Target, a DeoR-like protein with an HTH domain, from Bacteroidota: MLKGERQALILSKLQEDKKVLSSDLSMQLNVSEDTIRRDLKELASEGKLLKVHGGAIITSQNLYAYKENEIYDHDKKL
Starting design, a nanobody numbered sequentially from its first residue: QVQLVESGGGLVQAEGSLRLSCLVSGDGVKLLLVGWYRQAPGKQREFVARIFINGSTEYADSVRGRFTISKDNSKKTLYLQMGSLQPEDTAVYYCRLFYRRYYWGQGTQVTVSS

Predicted complex (target, then binder):
């Protein structure tokens, strides 16, 4: 799994669940917790999530990006 | 160019079973995160089940123990085995794929009669 794909998946799961745990992501994505921790640090530095103890939570920027993706996916077909 | 096509919906009596399928097509597509969602009339679309690249699964509480999600990466197909169906399971069922962005199928109707 490419870094970009992994980080997009993390943000997507965060948008849906509002909160993610590093231990869960590490297991679910078959990567070390150190890899997840570095991903969360990088995404936080870009303002895309808020780091918390053991994981991350959604921000207003993250919520906005989720709503845009729903529009472009032509949700009315669903 | 990514397309998702659901099948296997229909009318079934309460306590019955159905198996839904979702065929994913598109060049180079990978099943990174795939799942099932459903929407009953007048309700918001809700999560049902999802399966991660490592094969681990998550279920909504309302279906845990009754539904089983699985996938076949070689056939690019996602499955939902639905057992012990109840009228409250009546909905349009949608498959969803995450591959760089989310893609949705057009849905398949499941109707559970008493």
């Amino acid at each position: 799994m490419l870094k970009g794909e992994r980080q997009a998946l993390i943000l997507s799961k965060l948008q849906e669940d509002k909160k993610v745990l590093s231990s869960d992501l590490s297991m679910q994505l078959n990567v070390s917790e150190d890899t997840i921790r570095r991903d969360l640090k990088e995404l936080a530095s870009e303002g895309k999530l808020l780091k918390v103890h053991g994981g991350a939570i959604i921000t207003s920027q993250n919520l906005y990006a989720y709503k845009e993706n729903e529009i472009y996916d032509h949700d009315k077909k669903l | 160019q990514v397309q998702l096509v659901e099948s296997g919906g229909g009318l079934v009596q309460a306590e019955g079973s159905l198996r839904l399928s979702c065929l994913v097509s598109g060049d180079g597509v990978k099943l990174l995160l795939v799942g099932w969602y459903r929407q009953a009339p007048g309700k918001q679309r809700e999560f049902v089940a999802r399966i991660f690249i490592n094969g681990s699964t998550e279920y909504a509480d309302s279906v845990r123990g009754r539904f089983t999600i699985s996938k076949d990466n070689s056939k690019k197909t996602l499955y939902l085995q639905m057992g012990s169906l109840q009228p409250e399971d009546t909905a349009v069922y949608y498959c969803r794929l995450f591959y760089r962005r989310y893609y949705w199928g057009q849905g398949t109707q499941v109707t559970v009669s008493s």

Every structure and every binding outcome described here is a computed estimate; nothing has been measured in the laboratory.

### Mutant 1: F52→Q, N54→H, R101→N

With F52→Q, N54→H and R101→N, this binder is predicted to grip the target worse. The first two mutations sit in the second binding loop (CDR2) and the third in CDR3. Neither the working design nor the mutant has a reliable modelled placement, so no contacts can be compared. One possible reason is that glutamine gives up the large, greasy ring of F52, but three mutations arrive together and none can be blamed alone. The working design stays as it was.

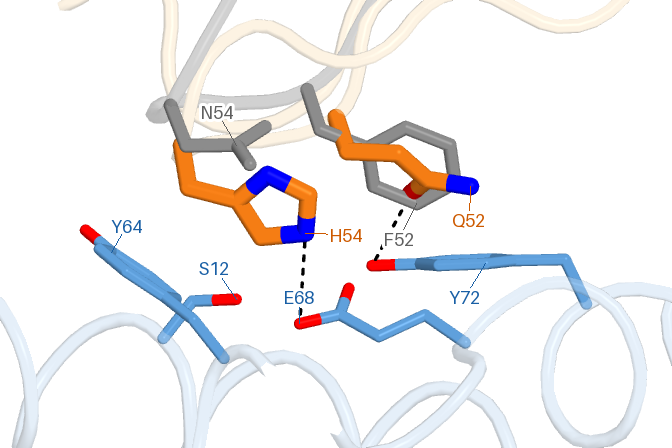
F52→Q and N54→H in close-up, with the old side chains in gray, the new ones in orange, and target residues including S12, Y64, E68 and Y72 in blue. Only one of the repeated predictions is pictured each time, with dashes for its possible hydrogen bonds; the text counts only contacts that most of the models share.

### Mutant 2: I53→K

I53→K appears to impair binding to the target, according to the prediction. This CDR2 mutation swaps a greasy side chain for a long, positively charged one. It is the only change, so the predicted loss belongs to it. Without a dependable placement before or after, the contacts cannot say why; a poor fit for charge at this position is a reasonable guess. The working design does not change.

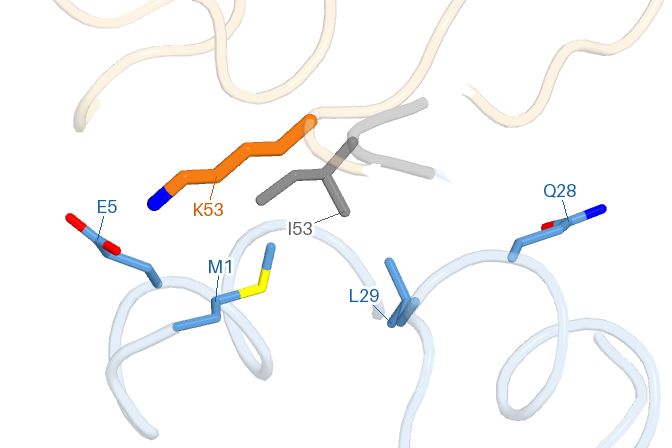
I53→K in close-up, with target residues M1, E5, Q28 and L29.

### Mutant 3: F98→L

F98→L, when placed in the working design, is predicted to shift binding to the target unfavorably. Position 98 lies in CDR3, and leucine keeps the greasy character of phenylalanine while losing its aromatic ring. This is another single mutation, so the result is its own, but the models place neither version reliably and the cause stays open. The mutant is set aside.

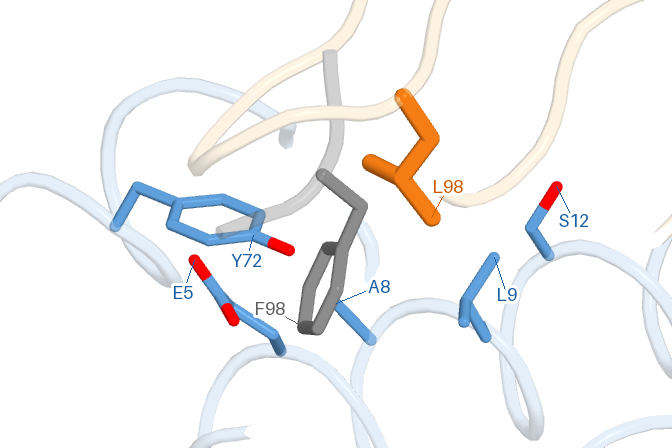
F98→L in close-up, with target residues E5, A8, L9, S12 and Y72.

### Mutant 4: F52→H

F52→H gives a binder that is likely looser than the working design, by prediction. Histidine is still aromatic, but it is smaller and more polar than phenylalanine. Tested alone, the mutation suggests that a ring by itself is not enough at position 52, and that size and greasiness may matter too. No trustworthy contacts exist to confirm this. F52 remains in the working design.

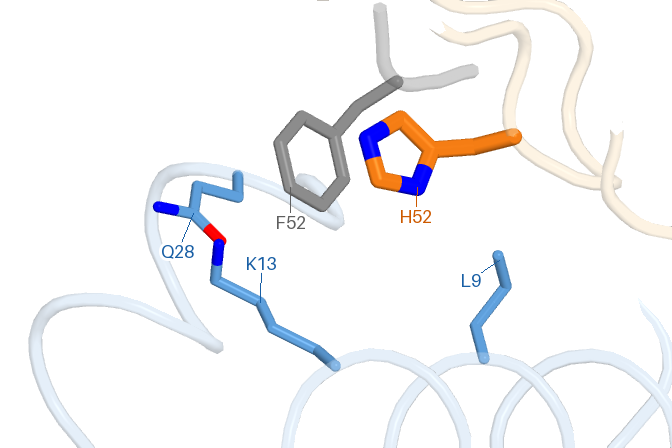
F52→H in close-up, with target residues L9, K13 and Q28.

### Mutant 5: F52→V, R96→Y, R100→Q

With F52→V, R96→Y and R100→Q, this binder is predicted to grip the target worse. Valine is greasy but much smaller than phenylalanine, and the two CDR3 mutations each remove a positive charge. Any of these could contribute, yet the combination cannot separate them, and there is still no reliable placement to consult. The working design carries on unchanged.

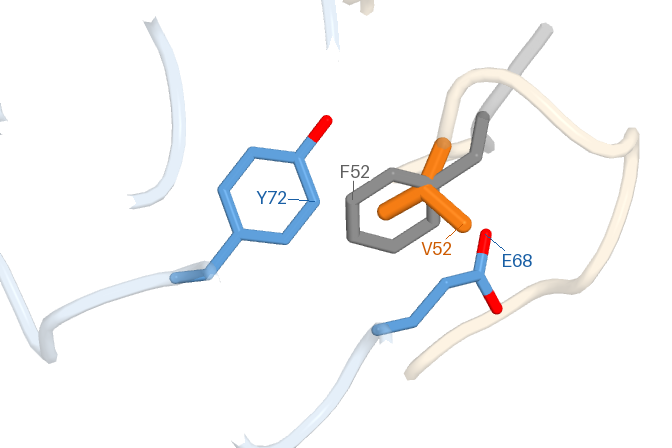
F52→V in close-up, with target residues E68 and Y72.

### Mutant 6: L33→F, F98→Y, Y102→V

Together, L33→F, F98→Y and Y102→V appear to impair binding to the target, again as a prediction. The first mutation enlarges a greasy side chain in CDR1. In CDR3, the second adds a polar hydroxyl to an aromatic ring and the third removes a ring altogether. With three changes at once and no dependable contacts, the model offers no explanation. None of the three is kept.

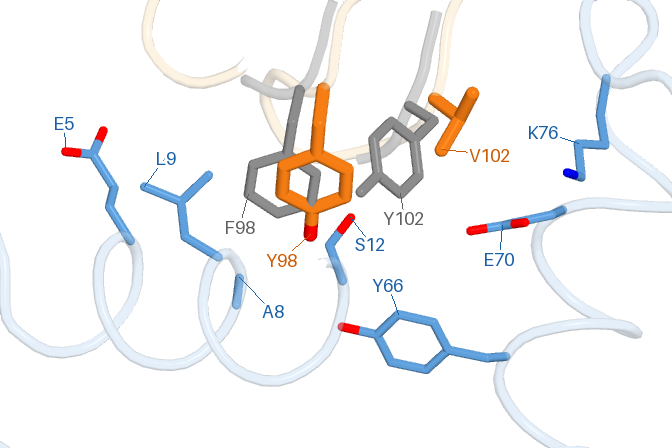
F98→Y and Y102→V in close-up, with target residues including L9, S12, Y66 and E70.

### Mutant 7: L32→Y, F52→W, N54→S

L32→Y, F52→W and N54→S, when placed in the working design, are predicted to shift binding to the target favorably, and by a large margin. The working design had no reliable placement; the mutant has one. In it, Y32 rests against target M1 and E5 and hydrogen-bonds to E5. W52 covers target L9, K13, Q28 and L29, while S54 hydrogen-bonds to the backbone of target M27 and Q28. The broad, greasy ring of tryptophan probably suits this surface, though the gain belongs to the trio. All three mutations enter the working design.

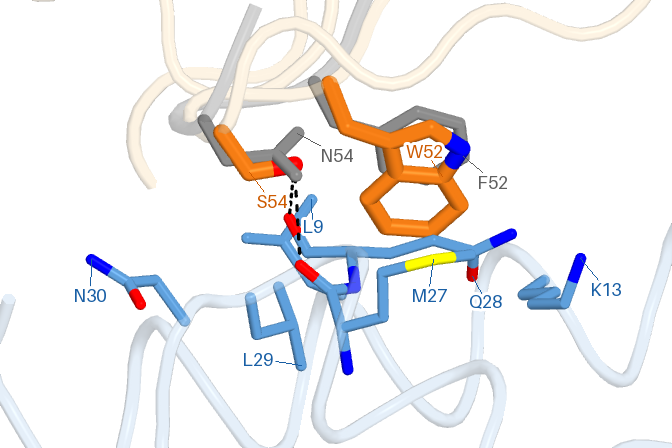
F52→W and N54→S in close-up, with target residues L9, K13, M27, Q28, L29 and N30.

### Mutant 8: F98→N

F98→N gives a binder that is likely tighter than the working design, by prediction. F98 lies against target A8 and L9. N98 gives up those contacts and hydrogen-bonds to target S12, while binder Y32 now also touches L9. Because this is a single mutation, the predicted gain is its own. A small polar side chain seems to suit this spot beside a serine. N98 joins the working design.

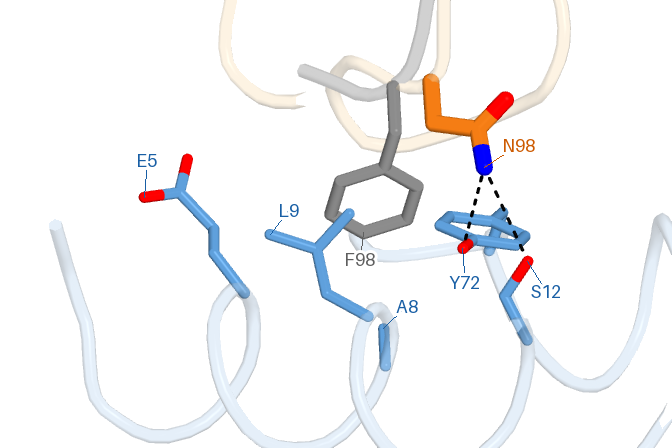
F98→N in close-up, with target residues E5, A8, L9, S12 and Y72.

### Mutant 9: R50→D, S56→G, R101→N

With R50→D, S56→G and R101→N, this binder is predicted to grip the target far worse, and its reliable placement disappears. In the working design, R50 forms salt bridges with target E16 and D17, though it also sits near the like-charged K13. S56 touches Q28, and R101 makes only slight contact with Y72. Aspartate would bring negative charge toward two acidic residues, a likely source of trouble, but the other mutations may share the blame. The working design stands.

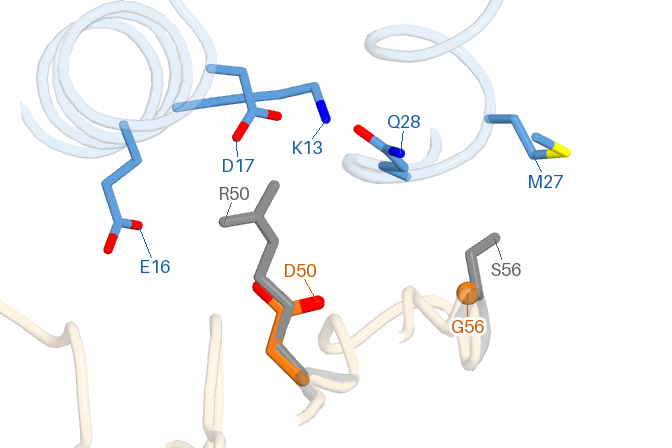
R50→D and S56→G in close-up, with target residues K13, E16, D17, M27 and Q28.

### Mutant 10: L33→P, R50→Y, Y102→F

L33→P, R50→Y and Y102→F together appear to impair binding to the target severely, in the model's estimate. Before the change, L33 packs against target L9, R50 bridges to E16 and D17, and Y102 hydrogen-bonds to S12 while also touching E68. Afterward no placement is dependable. Tyrosine cannot replace the positive charge of R50, which may be part of the problem, but the mutations are not separated. All three are dropped.

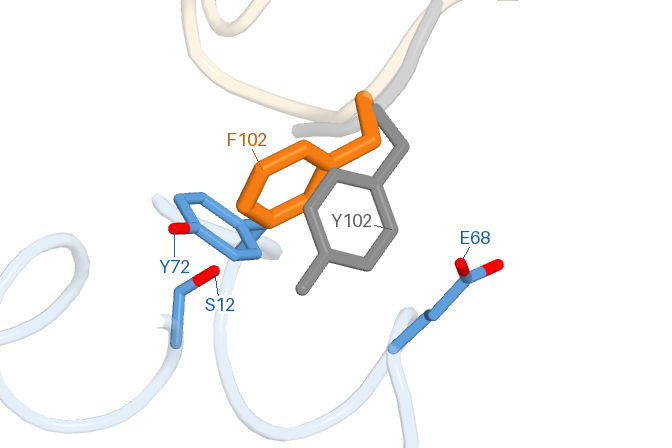
Y102→F in close-up, with target residues S12, E68 and Y72.

### Mutant 11: S56→A, R101→M, Y102→F

S56→A, R101→M and Y102→F, when placed in the working design, are predicted to leave binding to the target about where it was. A56 still touches target Q28, and M101 loses the slight contact R101 had with Y72. F102 keeps its packing on S12 but, lacking a hydroxyl, loses the hydrogen bond there. The modelled pose also shifts, so small losses may be offset elsewhere. With no predicted advantage, the mutant is not carried forward.

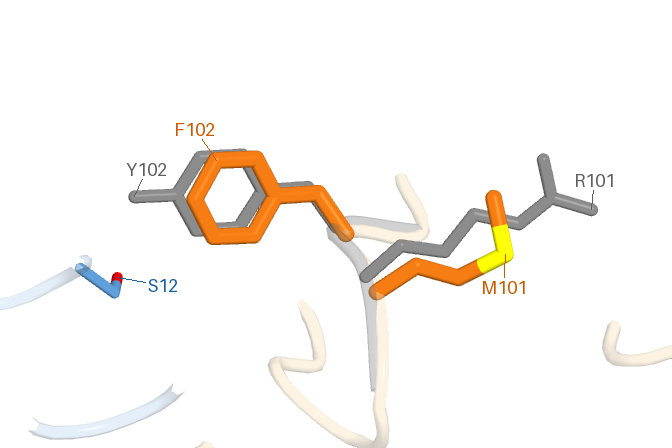
R101→M and Y102→F in close-up, with target residue S12.

### Mutant 12: R96→Y, N98→R, R101→K

R96→Y, N98→R and R101→K give a binder that is likely far looser than the working design, by prediction. R96 forms a salt bridge with target E16, N98 hydrogen-bonds to S12, and R101 has only its slight contact with Y72. The mutant has no reliable placement. Losing the charge at position 96 and putting a bulky, charged side chain at 98 are both plausible causes, and the data cannot choose between them. The working design is kept.

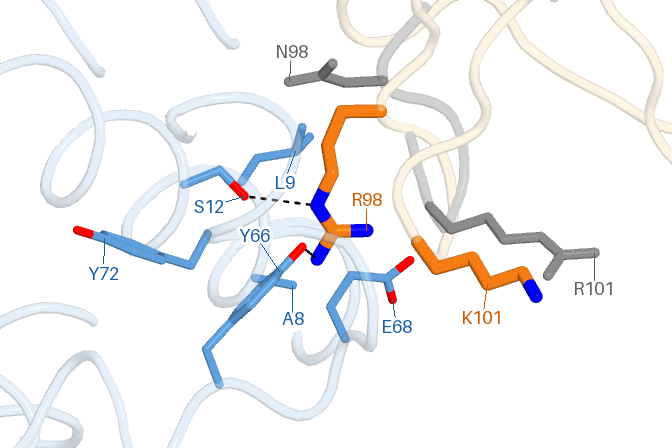
N98→R and R101→K in close-up, with target residues including L9, S12, E68 and Y72.

### Mutant 13: V34→L, N98→T, R101→G

With V34→L, N98→T and R101→G, this binder is predicted to grip the target better. Position 34, in CDR1, has no steady target contact before or after. T98 trades the hydrogen bond to target S12 for packing on L9, and G101 lies lightly against I71, Y72 and H74. Nearby, the backbone of Y102 gains hydrogen bonds to the backbone of target Y72 and H74, and Y103 gains one to H74. Glycine's small size may help the loop come close, but the credit is shared. All three mutations enter the working design.

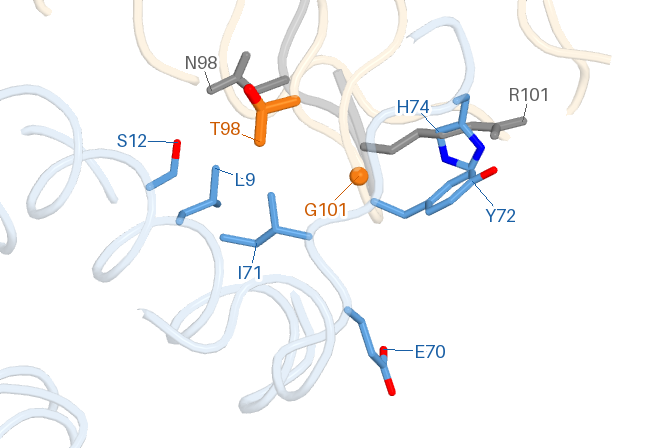
N98→T and R101→G in close-up, with target residues including L9, S12, I71, Y72 and H74.

### Mutant 14: R50→N, R100→V, G101→M

R50→N, R100→V and G101→M together appear to impair binding to the target severely, by prediction. N50 keeps only a faint contact with target K13, losing the salt bridges to E16 and D17. V100 loses the salt bridge to E5 and the hydrogen bond from the binder's backbone to H74. The pose shifts: Y99 picks up a hydrogen bond to E5, but Y102 loses its backbone bonds to Y72 and H74. Removing two positive charges from an acidic surface probably hurts. The working design remains.

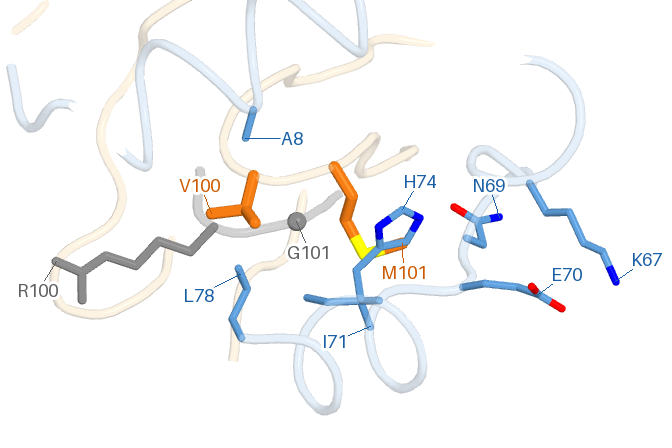
R100→V and G101→M in close-up, with target residues including K67, N69, I71 and H74.

### Mutant 15: Y32→L, L33→I, S54→Q

Y32→L, L33→I and S54→Q, when placed in the working design, are predicted to shift binding to the target unfavorably, and strongly so. L32 still packs on target L9 but loses M1 and the hydrogen bond to E5, since leucine has no polar group to offer. I33 keeps L33's contact with L9. Q54 touches N30 instead of bonding to the backbone of M27 and Q28. In the shifted pose, binder K30 gains a salt bridge to E5 while R100 loses its own. The mutant is discarded.

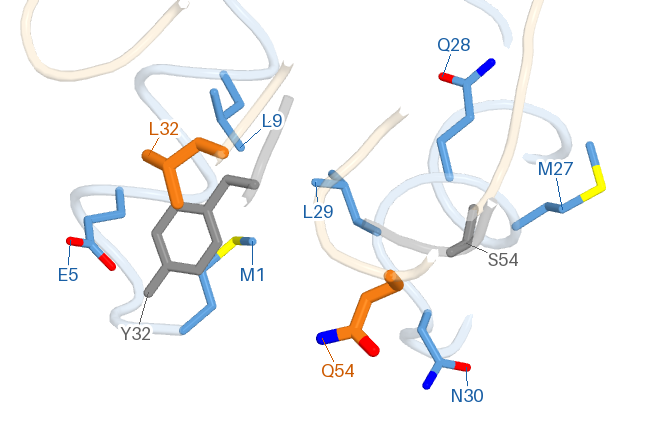
Y32→L and S54→Q in close-up, with target residues including M1, E5, L9, M27 and Q28.

### Mutant 16: W52→Y, I53→S, G101→N

W52→Y, I53→S and G101→N give a binder that is likely far looser than the working design, by prediction. W52 packs on target K13, Q28 and L29, I53 packs on M1, and G101 lies lightly against I71, Y72 and H74. No reliable placement survives the change. Tyrosine is smaller than tryptophan and serine is smaller and more polar than isoleucine, so lost greasy contact is a likely factor, with N101 possibly adding to it. The working design is unchanged.

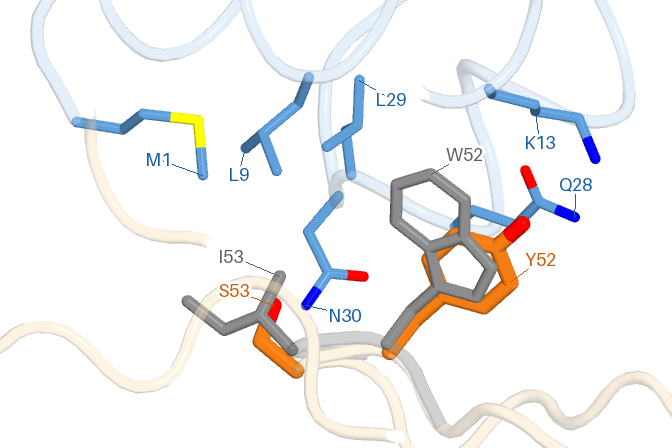
W52→Y and I53→S in close-up, with target residues including M1, K13, Q28 and L29.

### The best design

The best design is the one reached with mutant 13. It carries L32→Y, V34→L, F52→W, N54→S, F98→T and R101→G relative to the start, and is predicted to bind far better than it.

Final design: QVQLVESGGGLVQAEGSLRLSCLVSGDGVKLYLLGWYRQAPGKQREFVARIWISGSTEYADSVRGRFTISKDNSKKTLYLQMGSLQPEDTAVYYCRLTYRGYYWGQGTQVTVSS

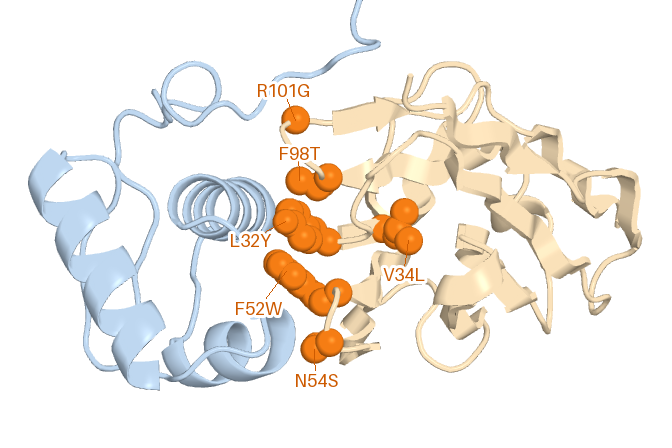
The whole final complex, with the target in pale blue, the binder in pale orange, and the side chains that differ from the start as orange spheres.

### What this target wants from a binder

The predictions favor a greasy CDR2 center. Position 52 does best with tryptophan; histidine alone lowers the prediction, and glutamine, valine and tyrosine appear only in losing combinations. Isoleucine suits position 53, where lysine alone does harm. Serine at 54 reaches the target's backbone, while histidine and glutamine there fare poorly in company.

Around this center, the predictions favor positive charge facing the target's acidic residues: R50 toward E16 and D17, R96 toward E16, and R100 toward E5. Every mutant that removes one of these arginines loses ground, though never as a single mutation. Binder E58 offers the reverse match, a salt bridge to target K13, but is never tested.

Y32 appears useful for reaching M1, E5 and L9, and L33 for packing on L9, again with evidence only from combinations. At 98, a small polar side chain is favored: asparagine alone improves on phenylalanine, and threonine arrives with a further gain, while leucine alone does worse. Glycine at 101 accompanies the backbone bonds to Y72 and H74; asparagine there appears only in losing mutants, and methionine gives mixed results. The hydroxyl of Y102 may be dispensable, since phenylalanine is tolerated in one combination.

What to avoid, on these predictions, is acidic or neutral replacements for the arginines, charge at 53, and shrinking the ring at 52.